# An antibody Fv against a plant PITH domain

The target is a PITH domain-containing protein from Embryophyta: MGSCLHQHDCEEYECAGDWSLYKNIDITGVTALNETVEGSAKSVFKPWEQRSDLSTVLASNDDDAELIVFIPFTTDVKIKSICVVGGVDGHSPSKMRAFLNRDDIDFSQANDLTPVQEWELAENIRGELEYPTKYAKFQGVASLTLHFPSNFGADATHVHYIGLRGEATQMKRDAIANTVYEAMPNPSEHKYTKLFTCLI

The starting Fv, numbered sequentially along each chain: VH: DVQLQESGPSLVKPSQTLSLTCSVTGDSVSGNRWSWIRKFPGNRLEYMGYVLVRDRTYYNPSLKSRISITRDTSKNQYYLDLNSVTTEDTATYYCANDQTFYWGQGTLVTVSA VL: DIVLTQSPATLSVTPGNSVSLSCRASQSVDEALHWYQQKSHESPRLLIKYADELESGIPSRFRGRGRGTRFRLSINSVETEDFGMYFCQQTGDKQPTFGGGTKLEIK

Co-folded model of the target and the binder:
């Protein structure tokens, strides 16, 4: 039921439909390193409903599985989960490493710096898995950099969809409104969860 | 090895603008989140605001009409401007990065006639 | 604003004894709660980040725990260098806030 379709703050037990951060992504500022087709990284940020649409792809160059994707936001966000849909036949990324609030991450820095979090990914071809964040560390995010260092054995890495769920702030510079938002994450680093445990 | 150092006047008259500089070494102010925090007499800490990538800012609502936080990536510095100060703005001012938990040494600013 | 209430305001202890300091949040901050030590005329020194992660270089006698609204900082076998002010800070909201502090002093 769509009982939580309000644009104002939701209480605990947030509705799934209002958790998408897609509209908060500054698409024109999205970039990637090692993409075969210039600008293709922008095409993987699309509505949740289109996550199974494989007609667009962010692909790494042949014989180089590594990708870095820079994701700026239009406002500060809190990120609860990440969904990545990868390619078939081993083209899916196998590991994901996250860096926050930086626009200077290249491959050398990604390998030298400690990520805020990293995940061992499954082949999420149907977009059914969402990877929880350590939510306390994913607060006040103006940009997210995702490093995909490896895949499941193909010559290149393919990404078709990147979805982010969480909360965004609409606070203006001179706004009076305070933010009062809570999150209740309990995921392990490798556990998969549906963000709304009440569906069980 | 990140270091933050505050600089600016130690005395400001009421109604003037308090202007402070934070010089950063060991990291770039073009990335990360760069904050100003102050400590009042009596040990109360107040988070004033920050500047982020792409020059986005957040300001404490209690200061919203008076505060500006900016940066200059060529000098690797960021700044606090607090307008229309009163004696109640007397405090030790810290620059800080609360994502990496580095703090400056602090600078005492006294507002008095 | 999320209010952090620290208790007790002052805690007197003989070196060698153990203590526990409390920080209570008016709303859940999940694990986004950090502990600092501040001695006179010094900047805050991070001890514990994200409720229970010990900062590099901090002695293992310091331990944090908690989630949601209730947090504690424990110091096993207090040493003379441990006396000073202790503050909690939350970053689970766009408006970070600090507690009022606990003064740890020699008995």
């Amino acid at each position: 039921m769509g009982s939580c379709l309000h644009q104002h703050d939701c209480e605990e037990y947030e509705c799934a439909g209002d958790w998408s951060l897609y509209k908060n992504i500054d698409i024109t500022g999205v970039t990637a390193l090692n993409e075969t087709v210039e600008g293709s990284a922008k095409s993987v940020f699309k509505p949740w409903e289109q996550r199974s649409d494989l007609s667009t792809v962010l692909a790494s160059n042949d014989d180089d599985a590594e990708l870095i994707v820079f994701i700026p936001f239009t406002t500060d966000v809190k990120i609860k989960s990440i969904c990545v849909v990868g390619g078939v036949d081993g083209h899916s990324p196998s590991k994901m490493r996250a860096f926050l609030n930086r626009d200077d991450i290249d491959f050398s820095q990604a390998n030298d710096l400690t990520p805020v979090q990293e995940w061992e990914l499954a082949e999420n071809i149907r977009g059914e898995l969402e990877y929880p964040t350590k939510y306390a560390k994913f607060q006040g995010v103006a940009s997210l950099t995702l490093h995909f260092p490896s895949n499941f054995g193909a010559d290149a890495t393919h990404v078709h969809y990147i979805g982010l769920r969480g909360e965004a702030t609409q606070m203006k510079r001179d706004a009076i409104a305070n933010t009062v938002y809570e999150a209740m994450p309990n995921p392990s680093e490798h556990k998969y969860t549906k963000l709304f445990t009440c569906l069980i | 090895d990140v270091q933050l150092q505050e600089s600016g006047p130690s005395l400001v008259k009421p109604s003037q603008t308090l202007s402070l500089t934070c010089s950063v070494t060991g990291d770039s102010v073009s990335g990360n989140r760069w904050s100003w925090i102050r400590k009042f007499p009596g040990n109360r800490l107040e988070y004033m605001g920050y500047v982020l990538v792409r020059d986005r800012t957040y300001y404490n609502p209690s200061l919203k009409s008076r505060i500006s936080i900016t940066r200059d990536t060529s000098k690797n510095q960021y700044y606090l401007d607090l307008n229309s100060v009163t004696t109640e703005d007397t405090a030790t001012y810290y620059c800080a990065n609360d994502q990496t938990f580095y703090w400056g040494q602090g600078t005492l600013v006294t507002v008095s006639a | 604003d999320i209010v952090l209430t620290q208790s007790p305001a002052t805690l007197s202890v003989t070196p060698g004894n153990s203590v526990s300091l409390s920080c209570r949040a008016s709303q859940s901050v999940d694990e986004a709660l950090h502990w600092y030590q501040q001695k006179s005329h010094e900047s805050p020194r991070l001890l514990i980040k994200y409720a229970d992660e010990l900062e590099s270089g901090i002695p293992s006698r310091f331990r944090g725990r908690g989630r949601g609204t209730r947090f504690r900082l424990s110091i096993n076998s207090v040493e003379t260098e441990d006396f000073g002010m202790y503050f909690c800070q939350q970053t689970g909201d766009k408006q970070p806030t600090f507690g009022g502090g606990t003064k740890l002093e020699i008995k």

All structures and binding changes here are computed predictions, not measurements.

## The light-chain loops and CDR-H1

So, the light-chain D30E+T91S variant versus the running best, our starting design: they are predicted to bind about the same. In CDR-L1, D30 only grazes target Y135 and A136, while the longer glutamate rests against Y135. In CDR-L3, position 91 hardly reaches target Q139 either way. We keep neither substitution.

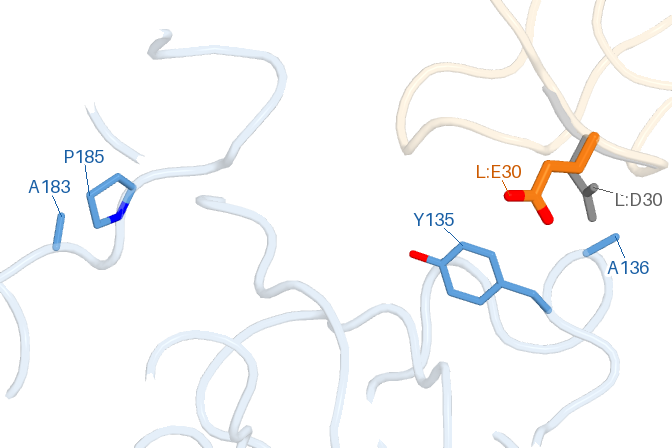
Light-chain D30E near target Y135 and A136, with the old side chain gray, the new one orange and target residues blue. Each close-up shows one of several predicted models, with close polar atoms joined by dashes; a bond that most other predictions lack is treated as absent in the text.

The affinity of heavy-chain N32G + light-chain G92Y probably rises above the running best. Heavy-chain position 32, in CDR-H1, keeps its backbone-to-backbone hydrogen bond with target N101. At light-chain 92, a backbone bond to target K78 gives way to a ring lying against target Y135 and Q139, as the Fv repositions. Burying that ring plausibly helps, though this variant cannot divide the credit. We carry both forward.

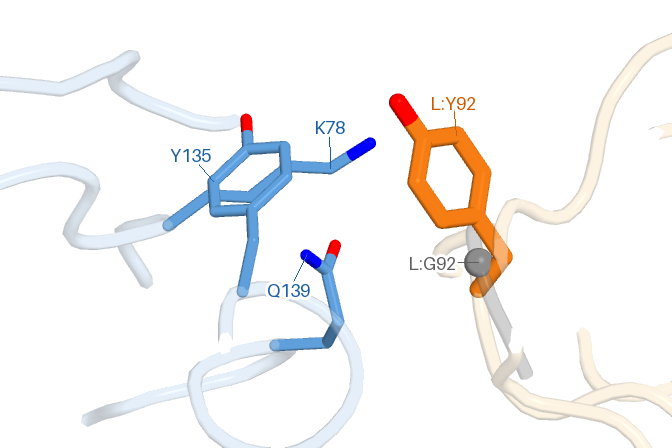
Light-chain G92Y with target K78, Y135 and Q139.

With light-chain Y92Q, the modelled complex seems far more loosely bound. Glutamine loses the contact with target Y135 and only brushes K78 and Q139, while light-chain A32 comes away from target A136. This suggests that a flexible, polar side chain cannot replace the ring's broad, flat surface. Tyrosine stays.

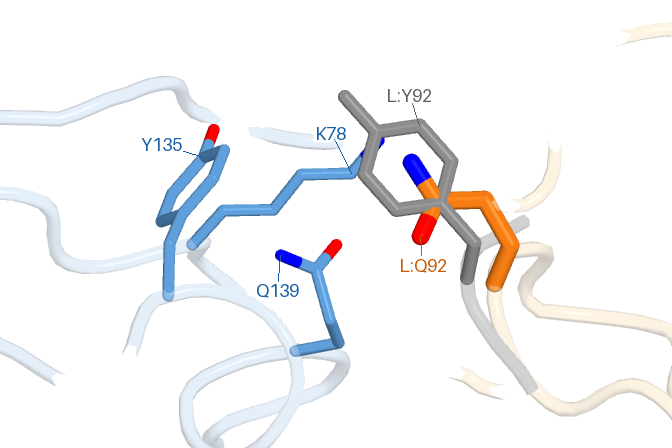
Light-chain Y92Q with target K78, Y135 and Q139.

Next, heavy-chain G31R + light-chain T91N versus the running best: the variant is predicted to bind more weakly. Heavy-chain G31 merely skirts the target's N101–D104 loop. Arginine forms a salt bridge with D104 but also presses against the like-charged R102, and as the Fv shifts, heavy-chain R56 loses its salt bridge to target D76. Light-chain 91 still scarcely meets target Q139. Repulsion may contribute, but neither substitution is isolated, and we drop both.

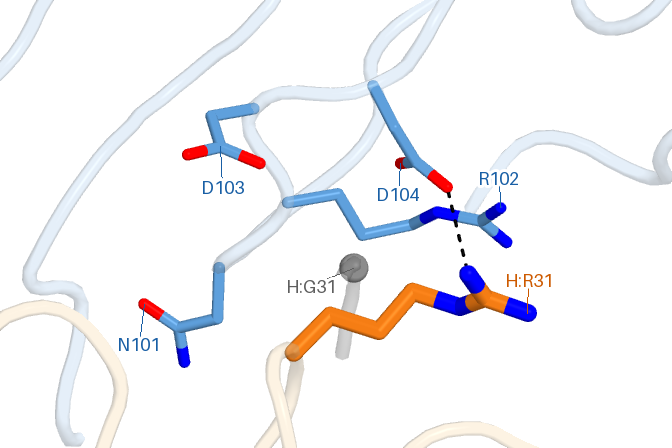
Heavy-chain G31R beside target N101, R102, D103 and D104.

## The CDR-H2 loop

The heavy-chain Y50D variant's predicted affinity stays about level with the running best. Tyrosine hydrogen-bonds to target D76; aspartate instead forms a salt bridge with target R173. The accompanying shift also puts heavy-chain R33 near R173, positive against positive, so gains and costs may cancel. We retain Y50.

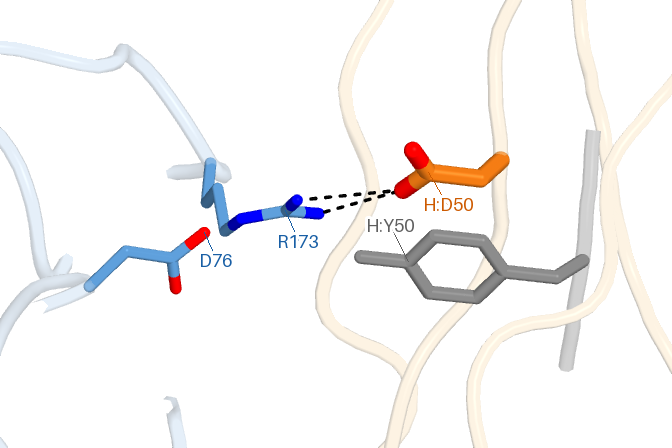
Heavy-chain Y50D with target D76 and R173.

With heavy-chain L52N, the modelled complex seems more tightly bound. Leucine lies against target N101 and A142, whereas asparagine hydrogen-bonds to target D76, an amide being a natural partner for a carboxylate. The Fv resettles, bringing heavy-chain R54 against target A142 and heavy-chain Q99 against target N101. The new bond and the adjusted fit may both help. This becomes the running best.

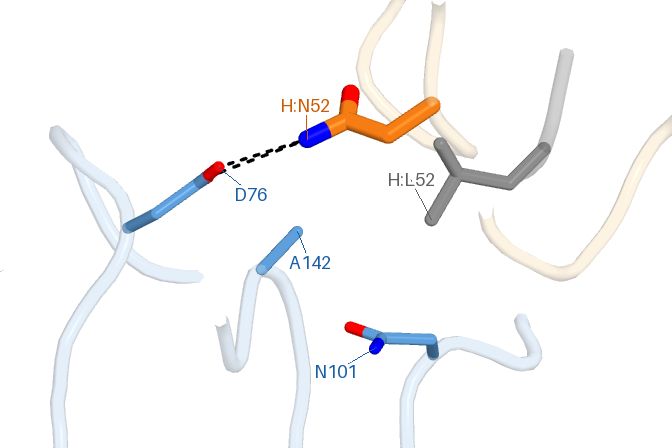
Heavy-chain L52N with target D76, N101 and A142.

Now heavy-chain V53N versus that running best: the variant is predicted to bind tighter. Valine touches target N101 and D103 but has no polar group to offer them. Asparagine stays against N101 and hydrogen-bonds to its backbone, as well as to target D103 and S143. Next door, heavy-chain R54 gains a salt bridge to D103. The likely lesson is that this polar patch rewards hydrogen-bonding partners. We keep N53.

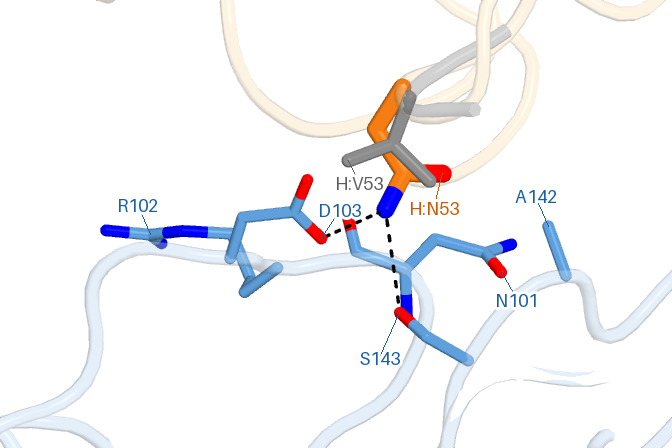
Heavy-chain V53N among target N101, D103 and S143.

## Across the light-chain face

The affinity of light-chain E53D+Y92F probably stays level with the running best. In CDR-L2, the shorter aspartate loses glutamate's salt bridge to target K137. Phenylalanine preserves what Y92 does by this stage: a backbone hydrogen bond to target K78 and ring contacts with Y135 and Q139. Unless the effects offset each other, both the hydroxyl and that salt bridge look dispensable. We adopt neither.

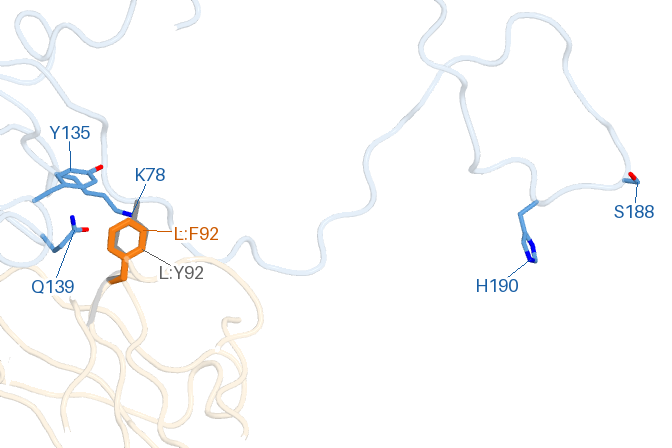
Light-chain Y92F with target K78, Y135 and Q139.

With light-chain K94L+Q95P, the predicted complex seems more tightly bound. In CDR-L3, K94 lies along target T169 and M171, while leucine keeps only T169. Position 95 makes no lasting target contact before or after. Nearby, light-chain D93 gains a salt bridge to target K78, although heavy-chain N53 loses its bond to the target N101 backbone. Proline may stiffen the loop, and removing lysine may ease the approach to K78, but we cannot separate them. Both go forward.

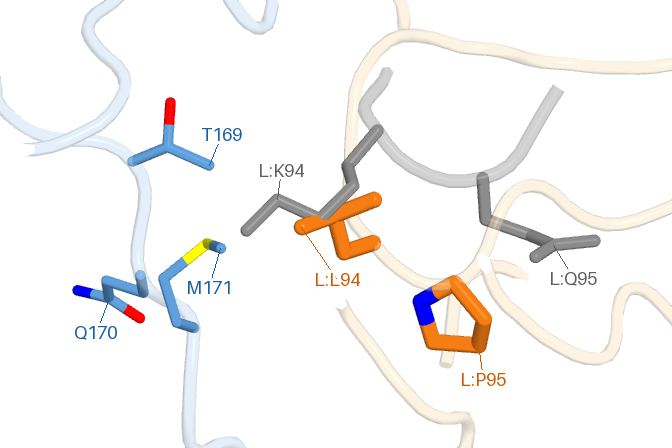
Light-chain K94L+Q95P near target T169, Q170 and M171.

So, light-chain Q27H versus the running best: they are expected to bind about equally. Neither side chain at this CDR-L1 position holds a steady contact with the target. Heavy-chain Y58 comes against target M171, without evident benefit. Q27 remains.

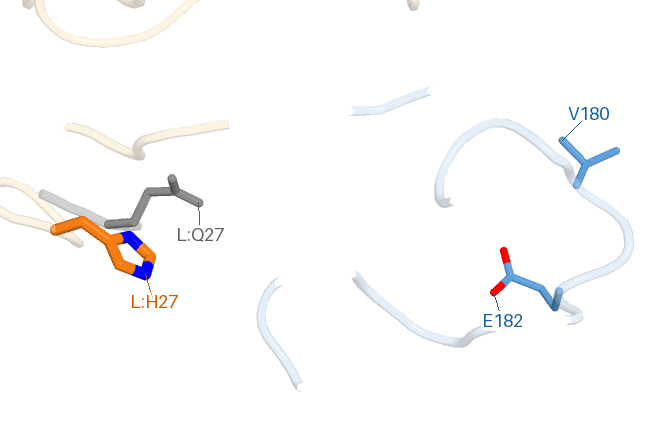
Light-chain Q27H, shown with target V180 and E182.

The light-chain Q27I variant's affinity probably matches the running best. Isoleucine finds no stable partner either, so its hydrophobic surface seems to buy nothing. Light-chain Y92 loses contact with target Q139 at no clear cost. We keep glutamine.

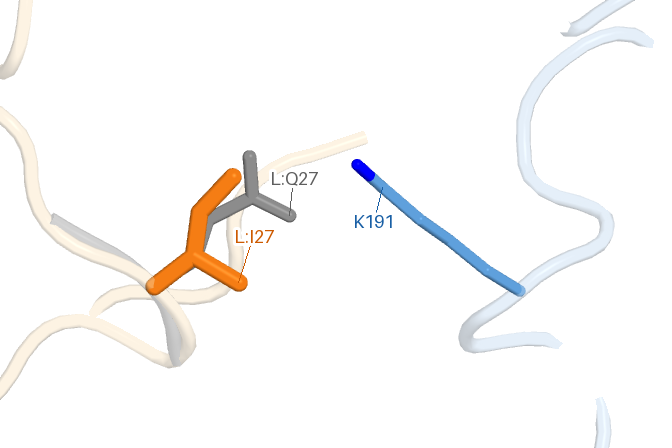
Light-chain Q27I with target K191, the old binder overlaid on the new pose.

## The loops facing target N101, and the light-chain rim

With heavy-chain N53F + light-chain Y92G, the modelled complex seems more loosely bound. Phenylalanine spreads over target N101, R102, D103, A142 and S143, but gives up the hydrogen bonds to D103 and S143. Glycine keeps the backbone bond to target K78 while losing the ring contacts with Y135 and Q139. The Fv moves, and heavy-chain R54 parts from target D103 and A142. Either substitution could be responsible, and we take neither.

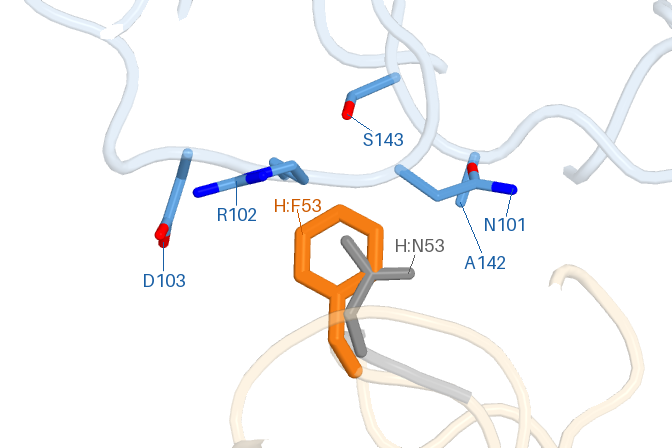
Heavy-chain N53F with target N101, D103 and S143, the old binder overlaid on the new pose.

Then heavy-chain N53Q versus the running best: predicted binding is about the same. Despite some repositioning, glutamine still lies against target N101 and hydrogen-bonds to D103 and S143. The amide appears to matter more than the exact length. N53 stays.

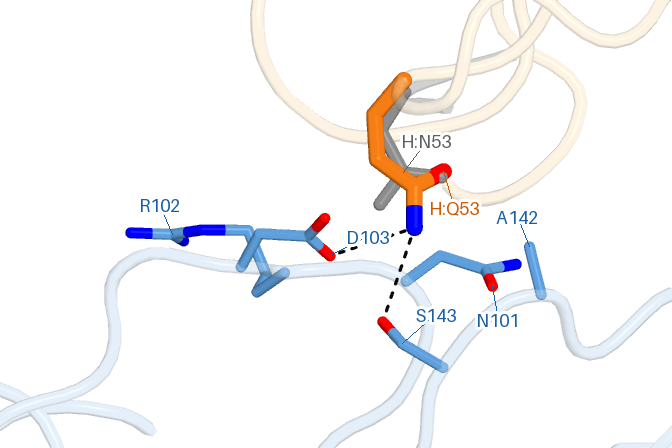
Heavy-chain N53Q with target N101, D103 and S143, the old binder overlaid on the new pose.

The affinity of heavy-chain G32S + light-chain S28D probably holds level with the running best. Serine, like asparagine and glycine before it, bonds to target N101 through the backbone, which all these residues share. Light-chain 28, in CDR-L1, has no persistent target contact either way. Heavy-chain Q99 loses a hydrogen bond to the target L100 backbone, with no clear penalty. Neither substitution is kept.

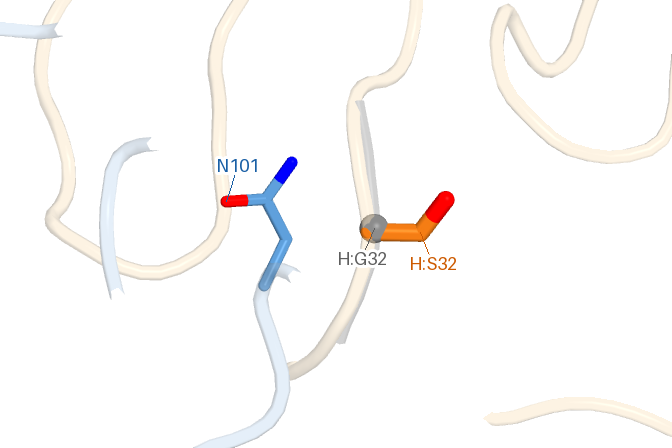
Heavy-chain G32S with target N101, the old binder overlaid on the new pose.

With light-chain S28H, the modelled complex seems just as tightly bound. Histidine, like serine, settles on no target residue, which probably explains the indifference. We stay with serine.

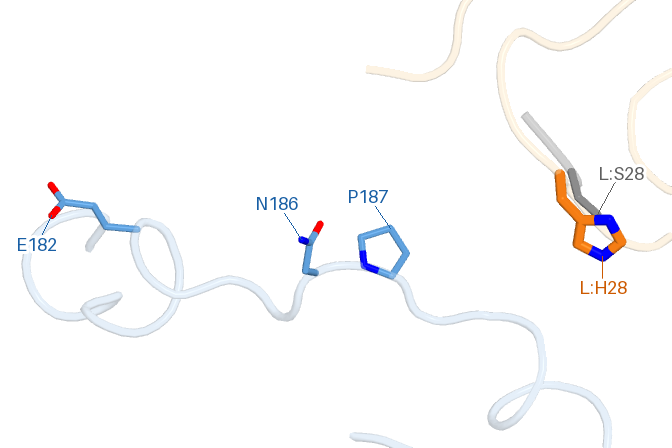
Light-chain S28H, shown with target E182, N186 and P187.

So, light-chain L94M versus the running best: they are predicted to bind alike. Leucine rests on target T169, while the more flexible methionine only skims T169 and Q170. Heavy-chain Y58 again meets target M171. A snug fit at light-chain 94 does not appear essential, and we retain leucine.

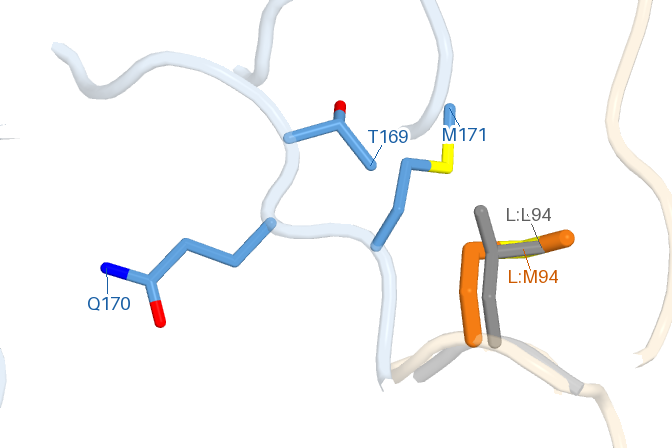
Light-chain L94M with target T169, Q170 and M171.

## The interface as a whole

The best design overall carries heavy-chain N32G+L52N+V53N and light-chain G92Y+K94L+Q95P. It is predicted to bind far more tightly than the start, with a confidently modelled interface.

Its sequence is: VH: DVQLQESGPSLVKPSQTLSLTCSVTGDSVSGGRWSWIRKFPGNRLEYMGYVNNRDRTYYNPSLKSRISITRDTSKNQYYLDLNSVTTEDTATYYCANDQTFYWGQGTLVTVSA VL: DIVLTQSPATLSVTPGNSVSLSCRASQSVDEALHWYQQKSHESPRLLIKYADELESGIPSRFRGRGRGTRFRLSINSVETEDFGMYFCQQTYDLPPTFGGGTKLEIK

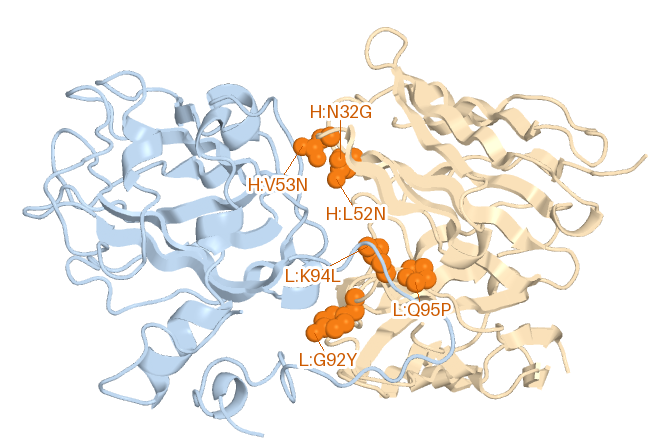
The final complex, with the target pale blue, the binder pale orange and side chains that differ from the start as orange spheres.

So what does this target want? In CDR-H2, the predictions favor polar side chains: asparagine at heavy-chain 52 for target D76, and asparagine or glutamine at 53 for target D103 and S143. Around them, heavy-chain R54 pairs with target D26 and D103, and heavy-chain R56 with target D76. Heavy-chain Q99 and the backbone at 32 hold target N101. The arginines and Q99 are never varied, so their importance is inferred from contacts alone.

On the light chain, the predictions favor an aromatic ring at 92, tyrosine or apparently phenylalanine, against target Y135 and Q139. They also favor L94 and P95 as a pair, with light-chain D93 reaching target K78. Light-chain A32 and Y50 cover target A136, while light-chain 27 and 28 offer no gain with the residues tried.

The predictions argue most strongly against glutamine at light-chain 92, and also against leucine at heavy-chain 52 and valine at 53. More tentatively, since each comes with a second substitution, they disfavor arginine at heavy-chain 31 beside target R102, and phenylalanine at heavy-chain 53, where a larger footprint comes at the expense of hydrogen bonds.